The site on this Nif11 domain-containing protein from Lentisphaerota posed a mixed chemical problem. Its helices presented greasy methionine, leucine and phenylalanine side chains beside charged, mostly acidic ones, so a nanobody had to cover the first kind without leaving the second stranded away from water.

Target sequence: MSVESARAFCMRLMADEEFQASLGKAESVDAIKEIIKKDNYDFTQHDLLKIVSELTGKKMTAEELEHEVVGFYRDEVAAGNPKAVENVTGWFRSI

Starting nanobody: QVQLVESGGGLVQAGGSLRLSCAASGFTFSEAILWWYRQAPGKEREWVAAINPGGDFSWYADSVKGRFTISRDNAKNTVYLQMNSLKPEDTAVYYCNVQVLKYVFSGTRYWGQGTQVTVSA

Here is the predicted structure of the unmutated complex.
């Protein structure tokens, strides 16, 4: 179920710092996709937007969510690693 | 400056109930995601329940779904965990955790000292 998968992913991402870091350490967009697929997550950008809106209580556009994801990785997970930010951004845009 | 104080733990028989509380101060409570974690002896700390800032959405680990209820009272800066139908495997130190959001998935995390819950057979 795509929406349910997005929910599980969001909860995992927020709760599991090693999982957060693994996406930031991935060498490419394809590597990020493989990590997500290996753990059996399967969702669209729209599914993610729905869950994030529920989590925050705010309706967000895809552009706003991209800004939040980029900021999260830039400032908190992968600070000082512009390649990690580039890969996460590319992944977000591909889903 | 951030303080989180858990209470309500104790010894209870299997099938019983407990209500945990976590009193919070030193941050804007109404803007934070509140979490309960637990750590059983010899196991890694694991997530149990979470509640969004507005209190209208909550999430549970599969192992507690249907038995535990997280709630918050923003006027009292307090988060609760109602634990029903307790099992011996629920025995753990329960921690409240606050996530003061900076980005939608993140924020600075603060931990309480924990409260012991022991469920006897």
């Amino acid at each position: 179920m795509s929406v349910e998968s997005a929910r599980a992913f969001c909860m995992r991402l927020m709760a599991d710092e090693e999982f957060q870091a693994s996406l930031g350490k991935a060498e490419s967009v394809d590597a990020i996709k493989e990590i997500i697929k290996k753990d059996n997550y399967d969702f669209t950008q729209h599914d993610l937007l729905k869950i994030v809106s529920e989590l925050t209580g705010k309706k967000m556009t895809a552009e706003e969510l991209e800004h939040e994801v980029v900021g999260f990785y830039r400032d908190e997970v992968a600070a000082g690693n512009p390649k990690a930010v580039e890969n996460v951004t590319g992944w977000f845009r591909s889903i | 400056q951030v303080q989180l104080v858990e209470s309500g733990g104790g010894l209870v028989q299997a099938g019983g109930s407990l209500r945990l509380s976590c009193a919070a101060s030193g941050f804007t409570f109404s803007e934070a995601i509140l979490w309960w974690y637990r750590q059983a002896p010899g196991k890694e700390r694991e997530w149990v329940a979470a509640i969004n800032p507005g209190g209208d959405f909550s999430w549970y680990a599969d192992s507690v779904k249907g038995r535990f209820t997280i709630s918050r009272d923003n006027a009292k800066n307090t988060v609760y965990l109602q634990m029903n139908s307790l099992k011996p495997e629920d025995t753990a130190v329960y921690y409240c955790n606050v996530q003061v959001l900076k980005y939608v998935f993140s924020g600075t995390r603060y931990w309480g000292q924990g409260t012991q819950v022991t469920v006897s057979a």

All structures and changes in binding were computed, not measured. Numbering runs sequentially along each chain, without an antibody scheme.

## Mutant 1

With K to R at position 102, Y to N at 103 and R to D at 109, all in CDR3, predicted affinity was lost. Binder Y103 had lain against target E68, G71, F72 and E76 and hydrogen-bonded to R74 and D75. Binder R109 had bonded to the backbone of target M14, while K102 only grazed the acids. No reliable pose emerged, leaving the cause unresolved.

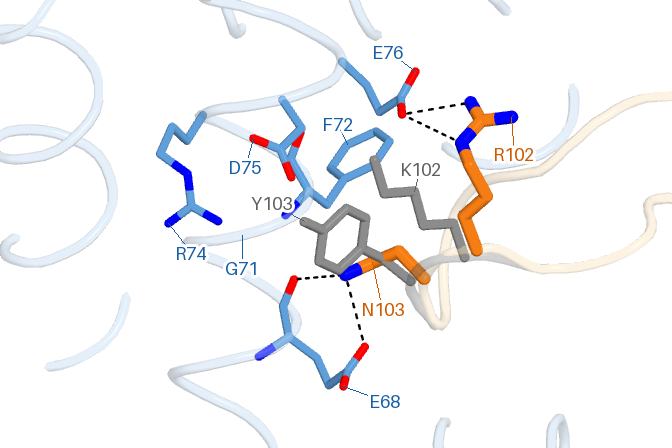
Y to N at 103 and K to R at 102 near target E68, F72, D75 and E76, with old side chains gray, new ones orange and target residues blue. The close-ups each come from a single predicted structure, whose polar contacts are dashed; some don't hold up in repeat predictions, and the text doesn't count them.

## Mutant 2

Carrying F to T at position 57 and W to R at 59, the binder was predicted to bind worse than the running best. These CDR2 rings had covered target E54 and target R7, M11 and L55, respectively. The mutant could not be placed confidently, but arginine near target R7 was plausibly a poor substitute for an aromatic face.

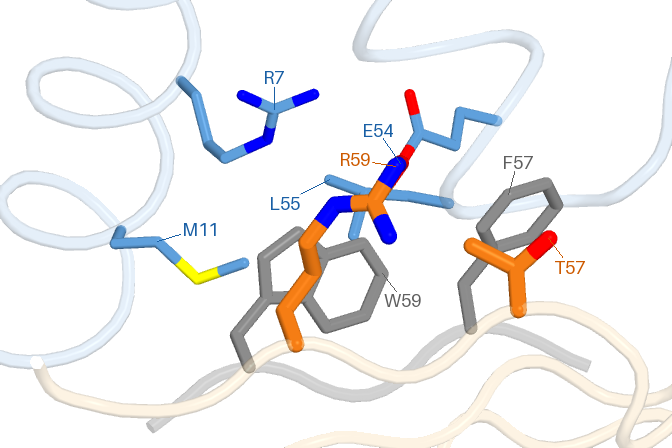
W to R at 59 and F to T at 57 beside target R7, M11, E54 and L55.

## Mutant 3

The variant with I to F at position 33, W to F at 59 and Y to R at 103 was expected to bind more strongly than the running best. In CDR1, F33 reached target M14 as well as L55, while binder F59 retained target M11 and L55. Binder R103 formed a salt bridge with target D75, despite the nearby positive R74. No edit could be credited separately, and all three were carried forward.

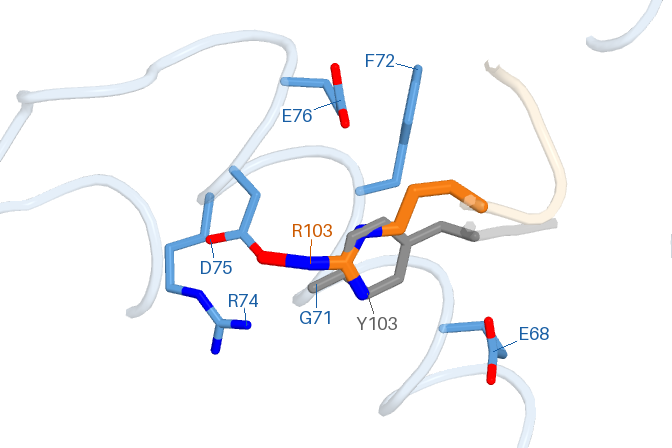
Y to R at 103 among target F72, R74, D75 and E76.

## Mutant 4

Combining F to L at position 57, V to K at 104 and S to G at 106 gave much poorer predicted binding. Binder F57 had rested on target E54, V104 on target V52 and E68, and S106 on target F72. Lysine may have suited that partly greasy spot badly, though no dependable pose supported this.

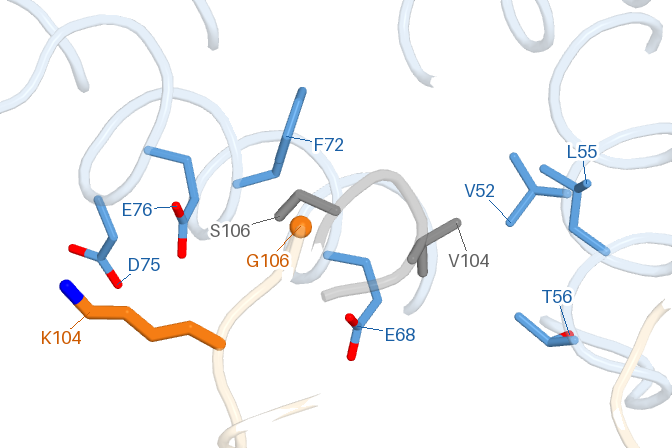
V to K at 104 and S to G at 106, overlaid on the earlier pose near target V52, E68 and F72.

## Mutant 5

For P to M at position 53, the computed verdict was favorable. Proline in CDR2 had only brushed target L55, whereas methionine settled against target T56. Its longer, flexible side chain probably reached surface that proline could not. M53 joined the running best.

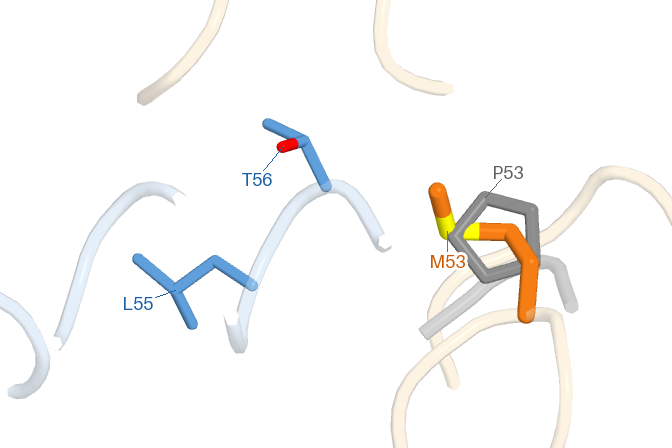
P to M at 53 beside target L55 and T56.

## Mutant 6

After F to Y at position 59, L to G at 101 and R to N at 103, modelled affinity fell. Binder Y59 kept the ring's contacts and added a hydrogen bond to target E54, while G101 lost a marginal touch on target M14. Binder N103 gave up salt bridges to target D75 and E76 and scarcely met the helix. That seemed the likeliest cost, although it was not isolated.

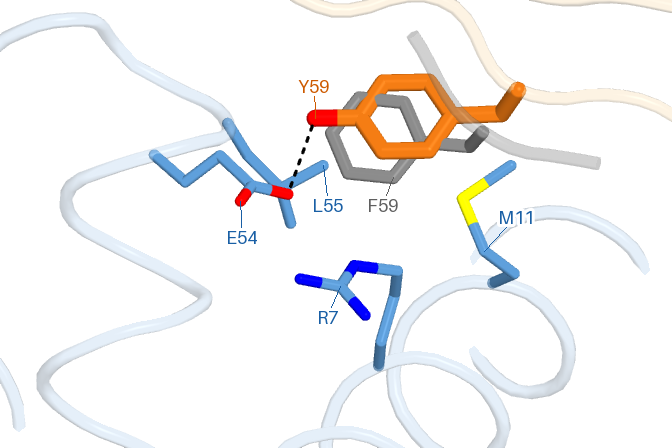
F to Y at 59 near target R7, M11, E54 and L55.

## Mutant 7

With F to V at position 59 and R to P at 109, the binder was predicted to bind far worse. The edits removed the ring spanning target R7, M11, E54 and L55 and the side chain bonded to the target's M14 backbone. The resulting pose was too uncertain to separate their effects.

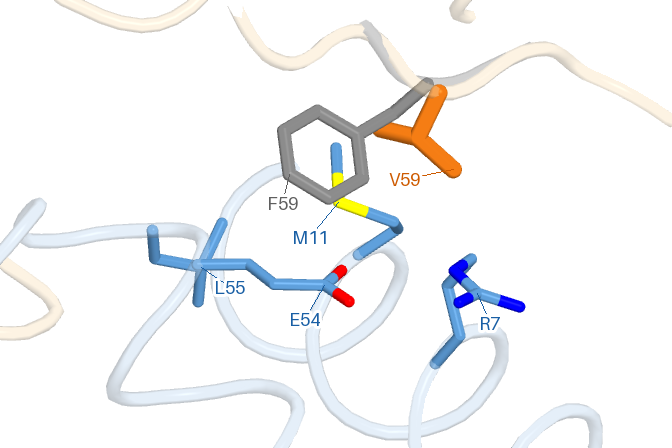
F to V at 59, overlaid on the earlier pose by target R7, M11, E54 and L55.

## Mutant 8

The variant with M to P at position 53, F to W at 59 and V to P at 104 was expected to bind much more weakly. Binder P53 lost target T56, W59 touched only target M11, and binder N52 lost its hydrogen bond to the target's E54 backbone. Binder P104 kept valine's partners, so the visible damage lay largely in CDR2.

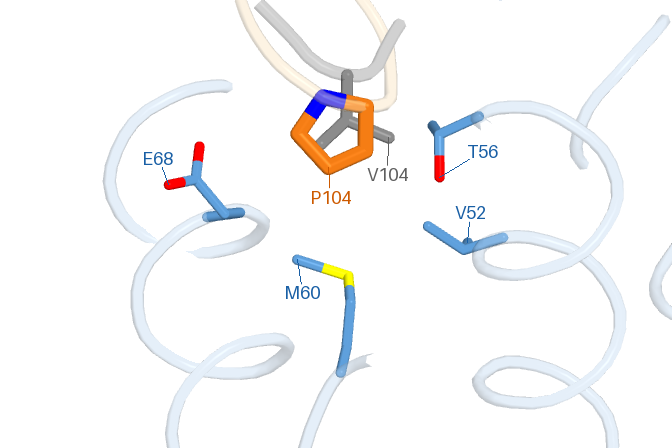
V to P at 104 near target V52, T56 and E68.

## Mutant 9

Changing W to F at position 35, F to Y at 59 and F to I at 105 gave far poorer computed binding. Binder W35 had covered target M11, M14 and A15, and F105 had sat among target C10, L13, M14, V52, L55 and F72. Smaller residues may have underfilled this greasy core, but no trustworthy pose was obtained.

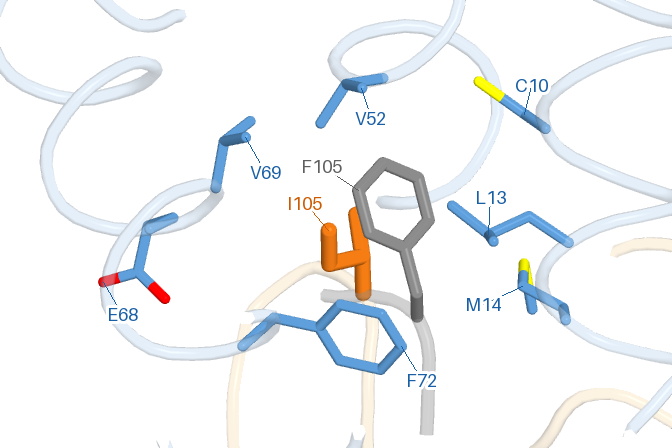
F to I at 105 among target C10, L13, M14, V52 and F72.

## Mutant 10

For A to W at position 50, the predicted verdict was strongly unfavorable. This CDR2 alanine had just skimmed target M11, and the mutant had no convincing pose. Tryptophan probably crowded a methionine already covered by binder W35, W47 and F59. A light contact need not mean spare room.

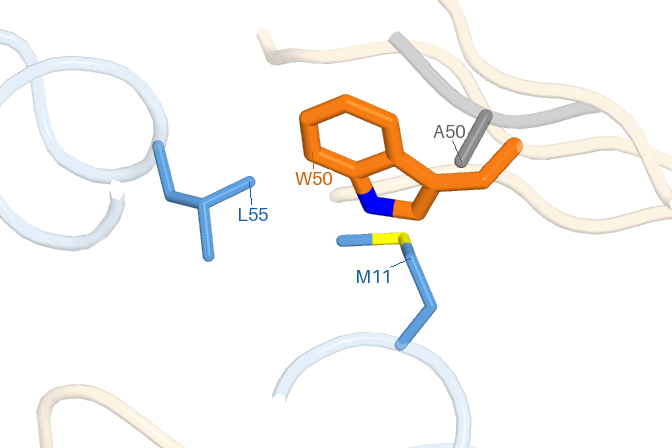
A to W at 50 beside target M11 and L55.

## Mutant 11

As a result of V to L at position 100 and K to R at 102, predicted affinity was gained. Neither original residue had held a steady contact, nor did L100. Binder R102 formed a salt bridge with target E76, while R103 and S106 lost their bonds to that acid. This exchange did not clearly explain the gain. Both edits were kept.

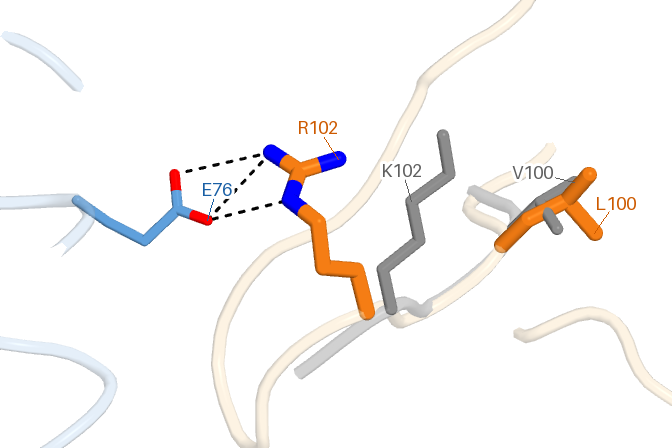
K to R at 102 and V to L at 100, with target E76.

## Mutant 12

Carrying F to L at position 105, the binder bound far worse in the model. Leucine retained target M14 and L55 but lost C10, L13, V52 and F72. Hydrophobicity alone was apparently insufficient, and the pocket seemed to need the phenyl ring's reach and shape.

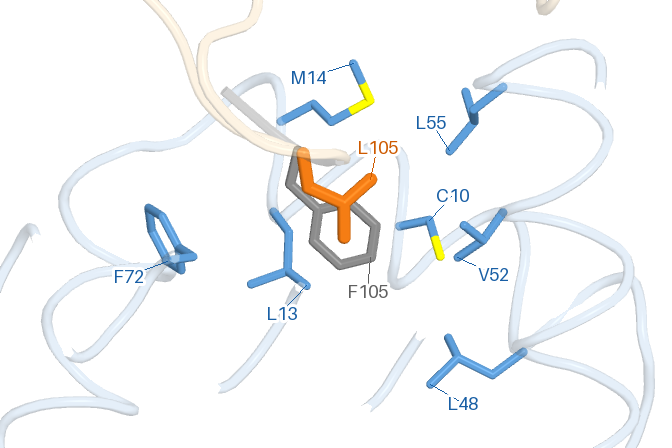
F to L at 105 among target C10, L13, M14, V52, L55 and F72.

## Mutant 13

The variant with N to W at position 52, F to N at 57 and F to N at 105 was expected to bind far more weakly. Binder N52 and F57 had both held target E54, and F105 had filled the pocket. No confident placement was found, though a polar amide was presumably ill suited to that greasy space.

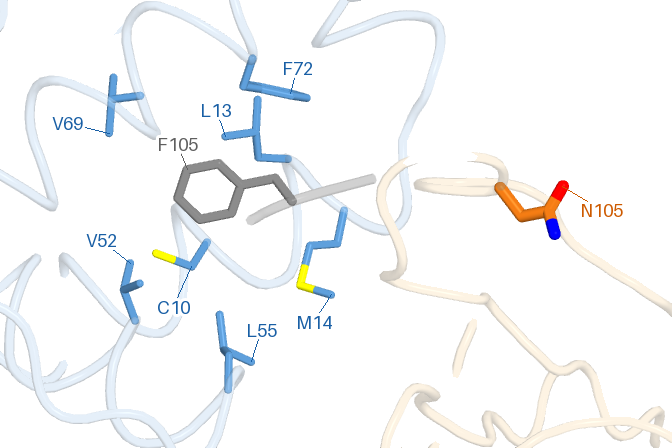
F to N at 105, overlaid on the earlier pose among target C10, L13, M14, V52 and F72.

## Mutant 14

Changing F to I at position 59 gave much poorer predicted binding. Isoleucine met target A8, M11 and R12, leaving R7, E54 and L55. Binder N52 and M53 lost their holds on target E54 and T56, while framework Y37 and W47 found new partners. The binder seemed to have shifted, suggesting that the ring had helped set its position.

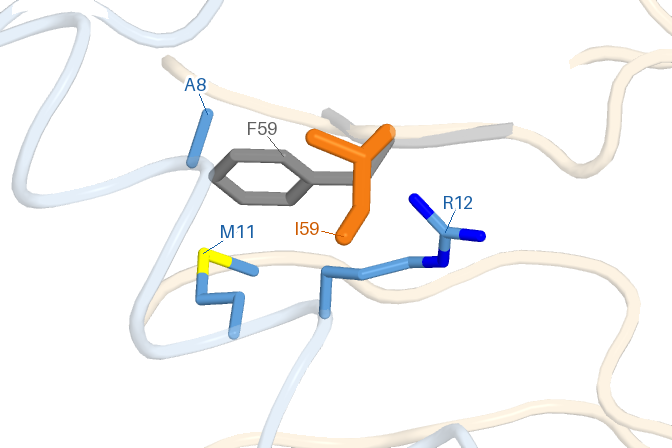
F to I at 59 near target A8, M11 and R12, with the old binder overlaid on the new pose.

## Mutant 15

For F to L at position 57, the computed verdict was heavily unfavorable. Leucine still touched target E54, but binder N52 and F59 lost that residue and M53 lost target T56. The ring had probably braced its CDR2 neighbors. This edit alone might also have accounted for mutant 4.

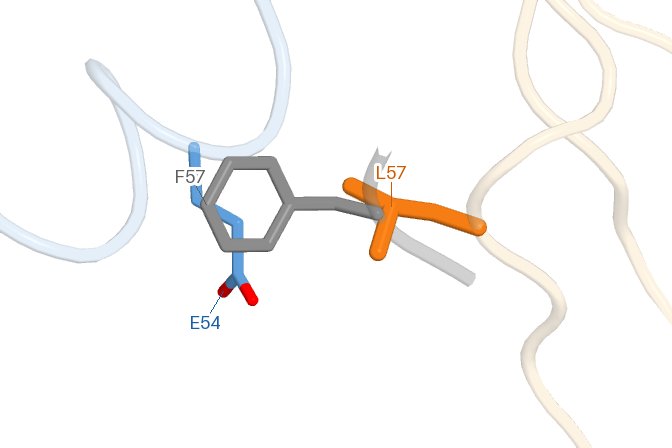
F to L at 57 beside target E54.

## Mutant 16

With F to Q at position 33, W to L at 35 and F to P at 57, predicted affinity dropped sharply. The lost rings had covered target M11, M14, A15, E54 and L55. Reduced coverage was a plausible cause, but the pose was unreliable.

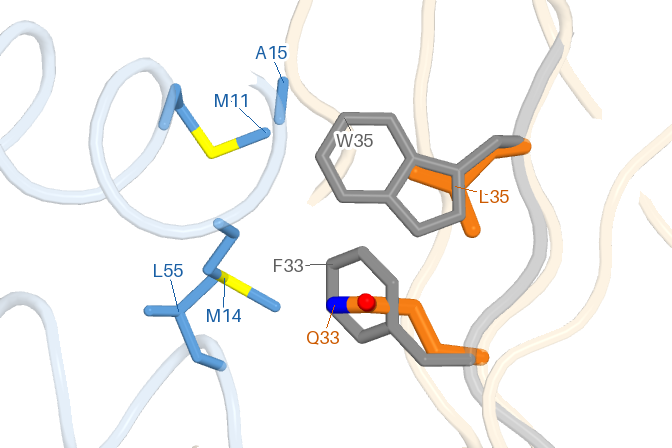
F to Q at 33 and W to L at 35, overlaid on the earlier pose near target M11, M14, A15 and L55.

## Mutant 17

Carrying F to L at position 33, F to W at 105 and S to T at 106, the binder was predicted to bind far worse. Binder L33 lost target L55, and T106 added target E76. Binder W105 reached target F9, L48 and V69 but left C10, V52, L55 and F72. The larger ring may have fitted poorly, though its effect was not isolated.

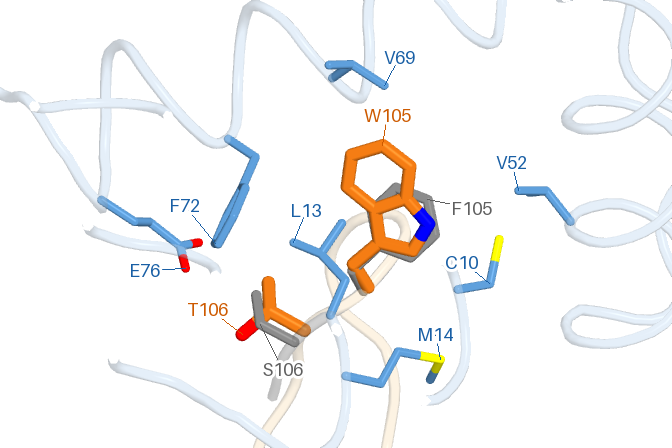
F to W at 105 and S to T at 106 near target C10, L13, M14, V52, F72 and E76.

## The resulting design

The overall best was mutant 11, with a confidently modelled interface and far better predicted binding than the start. It carried F33, M53, F59, L100, R102 and R103.

Final sequence: QVQLVESGGGLVQAGGSLRLSCAASGFTFSEAFLWWYRQAPGKEREWVAAINMGGDFSFYADSVKGRFTISRDNAKNTVYLQMNSLKPEDTAVYYCNVQLLRRVFSGTRYWGQGTQVTVSA

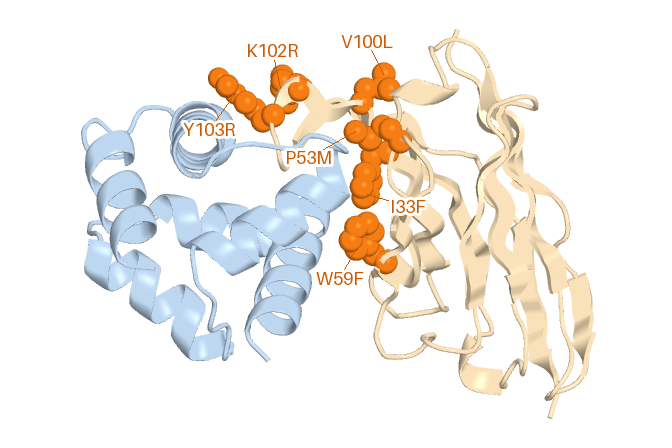
The final complex, with the target pale blue, the binder pale orange and side chains that differ from the start as orange spheres.

## What this target wanted

The predictions favored an aromatic core, with binder F105 in the pocket between target L13, M14, V52 and F72, and F33, W35 and W47 over the target's M11, M14 and L55 surface. In CDR2 they favored phenylalanines at 57 and 59, N52 bonded to the target's E54 backbone, and methionine at 53 reaching target T56. At the acidic edge, the best design paired R102 with target E76 and R103 with D75, although neither arginine was tested alone. It also retained V104 against target V52 and R109 at the target's M14 backbone.

The clearest things to avoid were aliphatic replacements for the rings at 57, 59 and 105, and bulk at 50. Every replacement tried at 57 or 105 came with weaker predicted binding.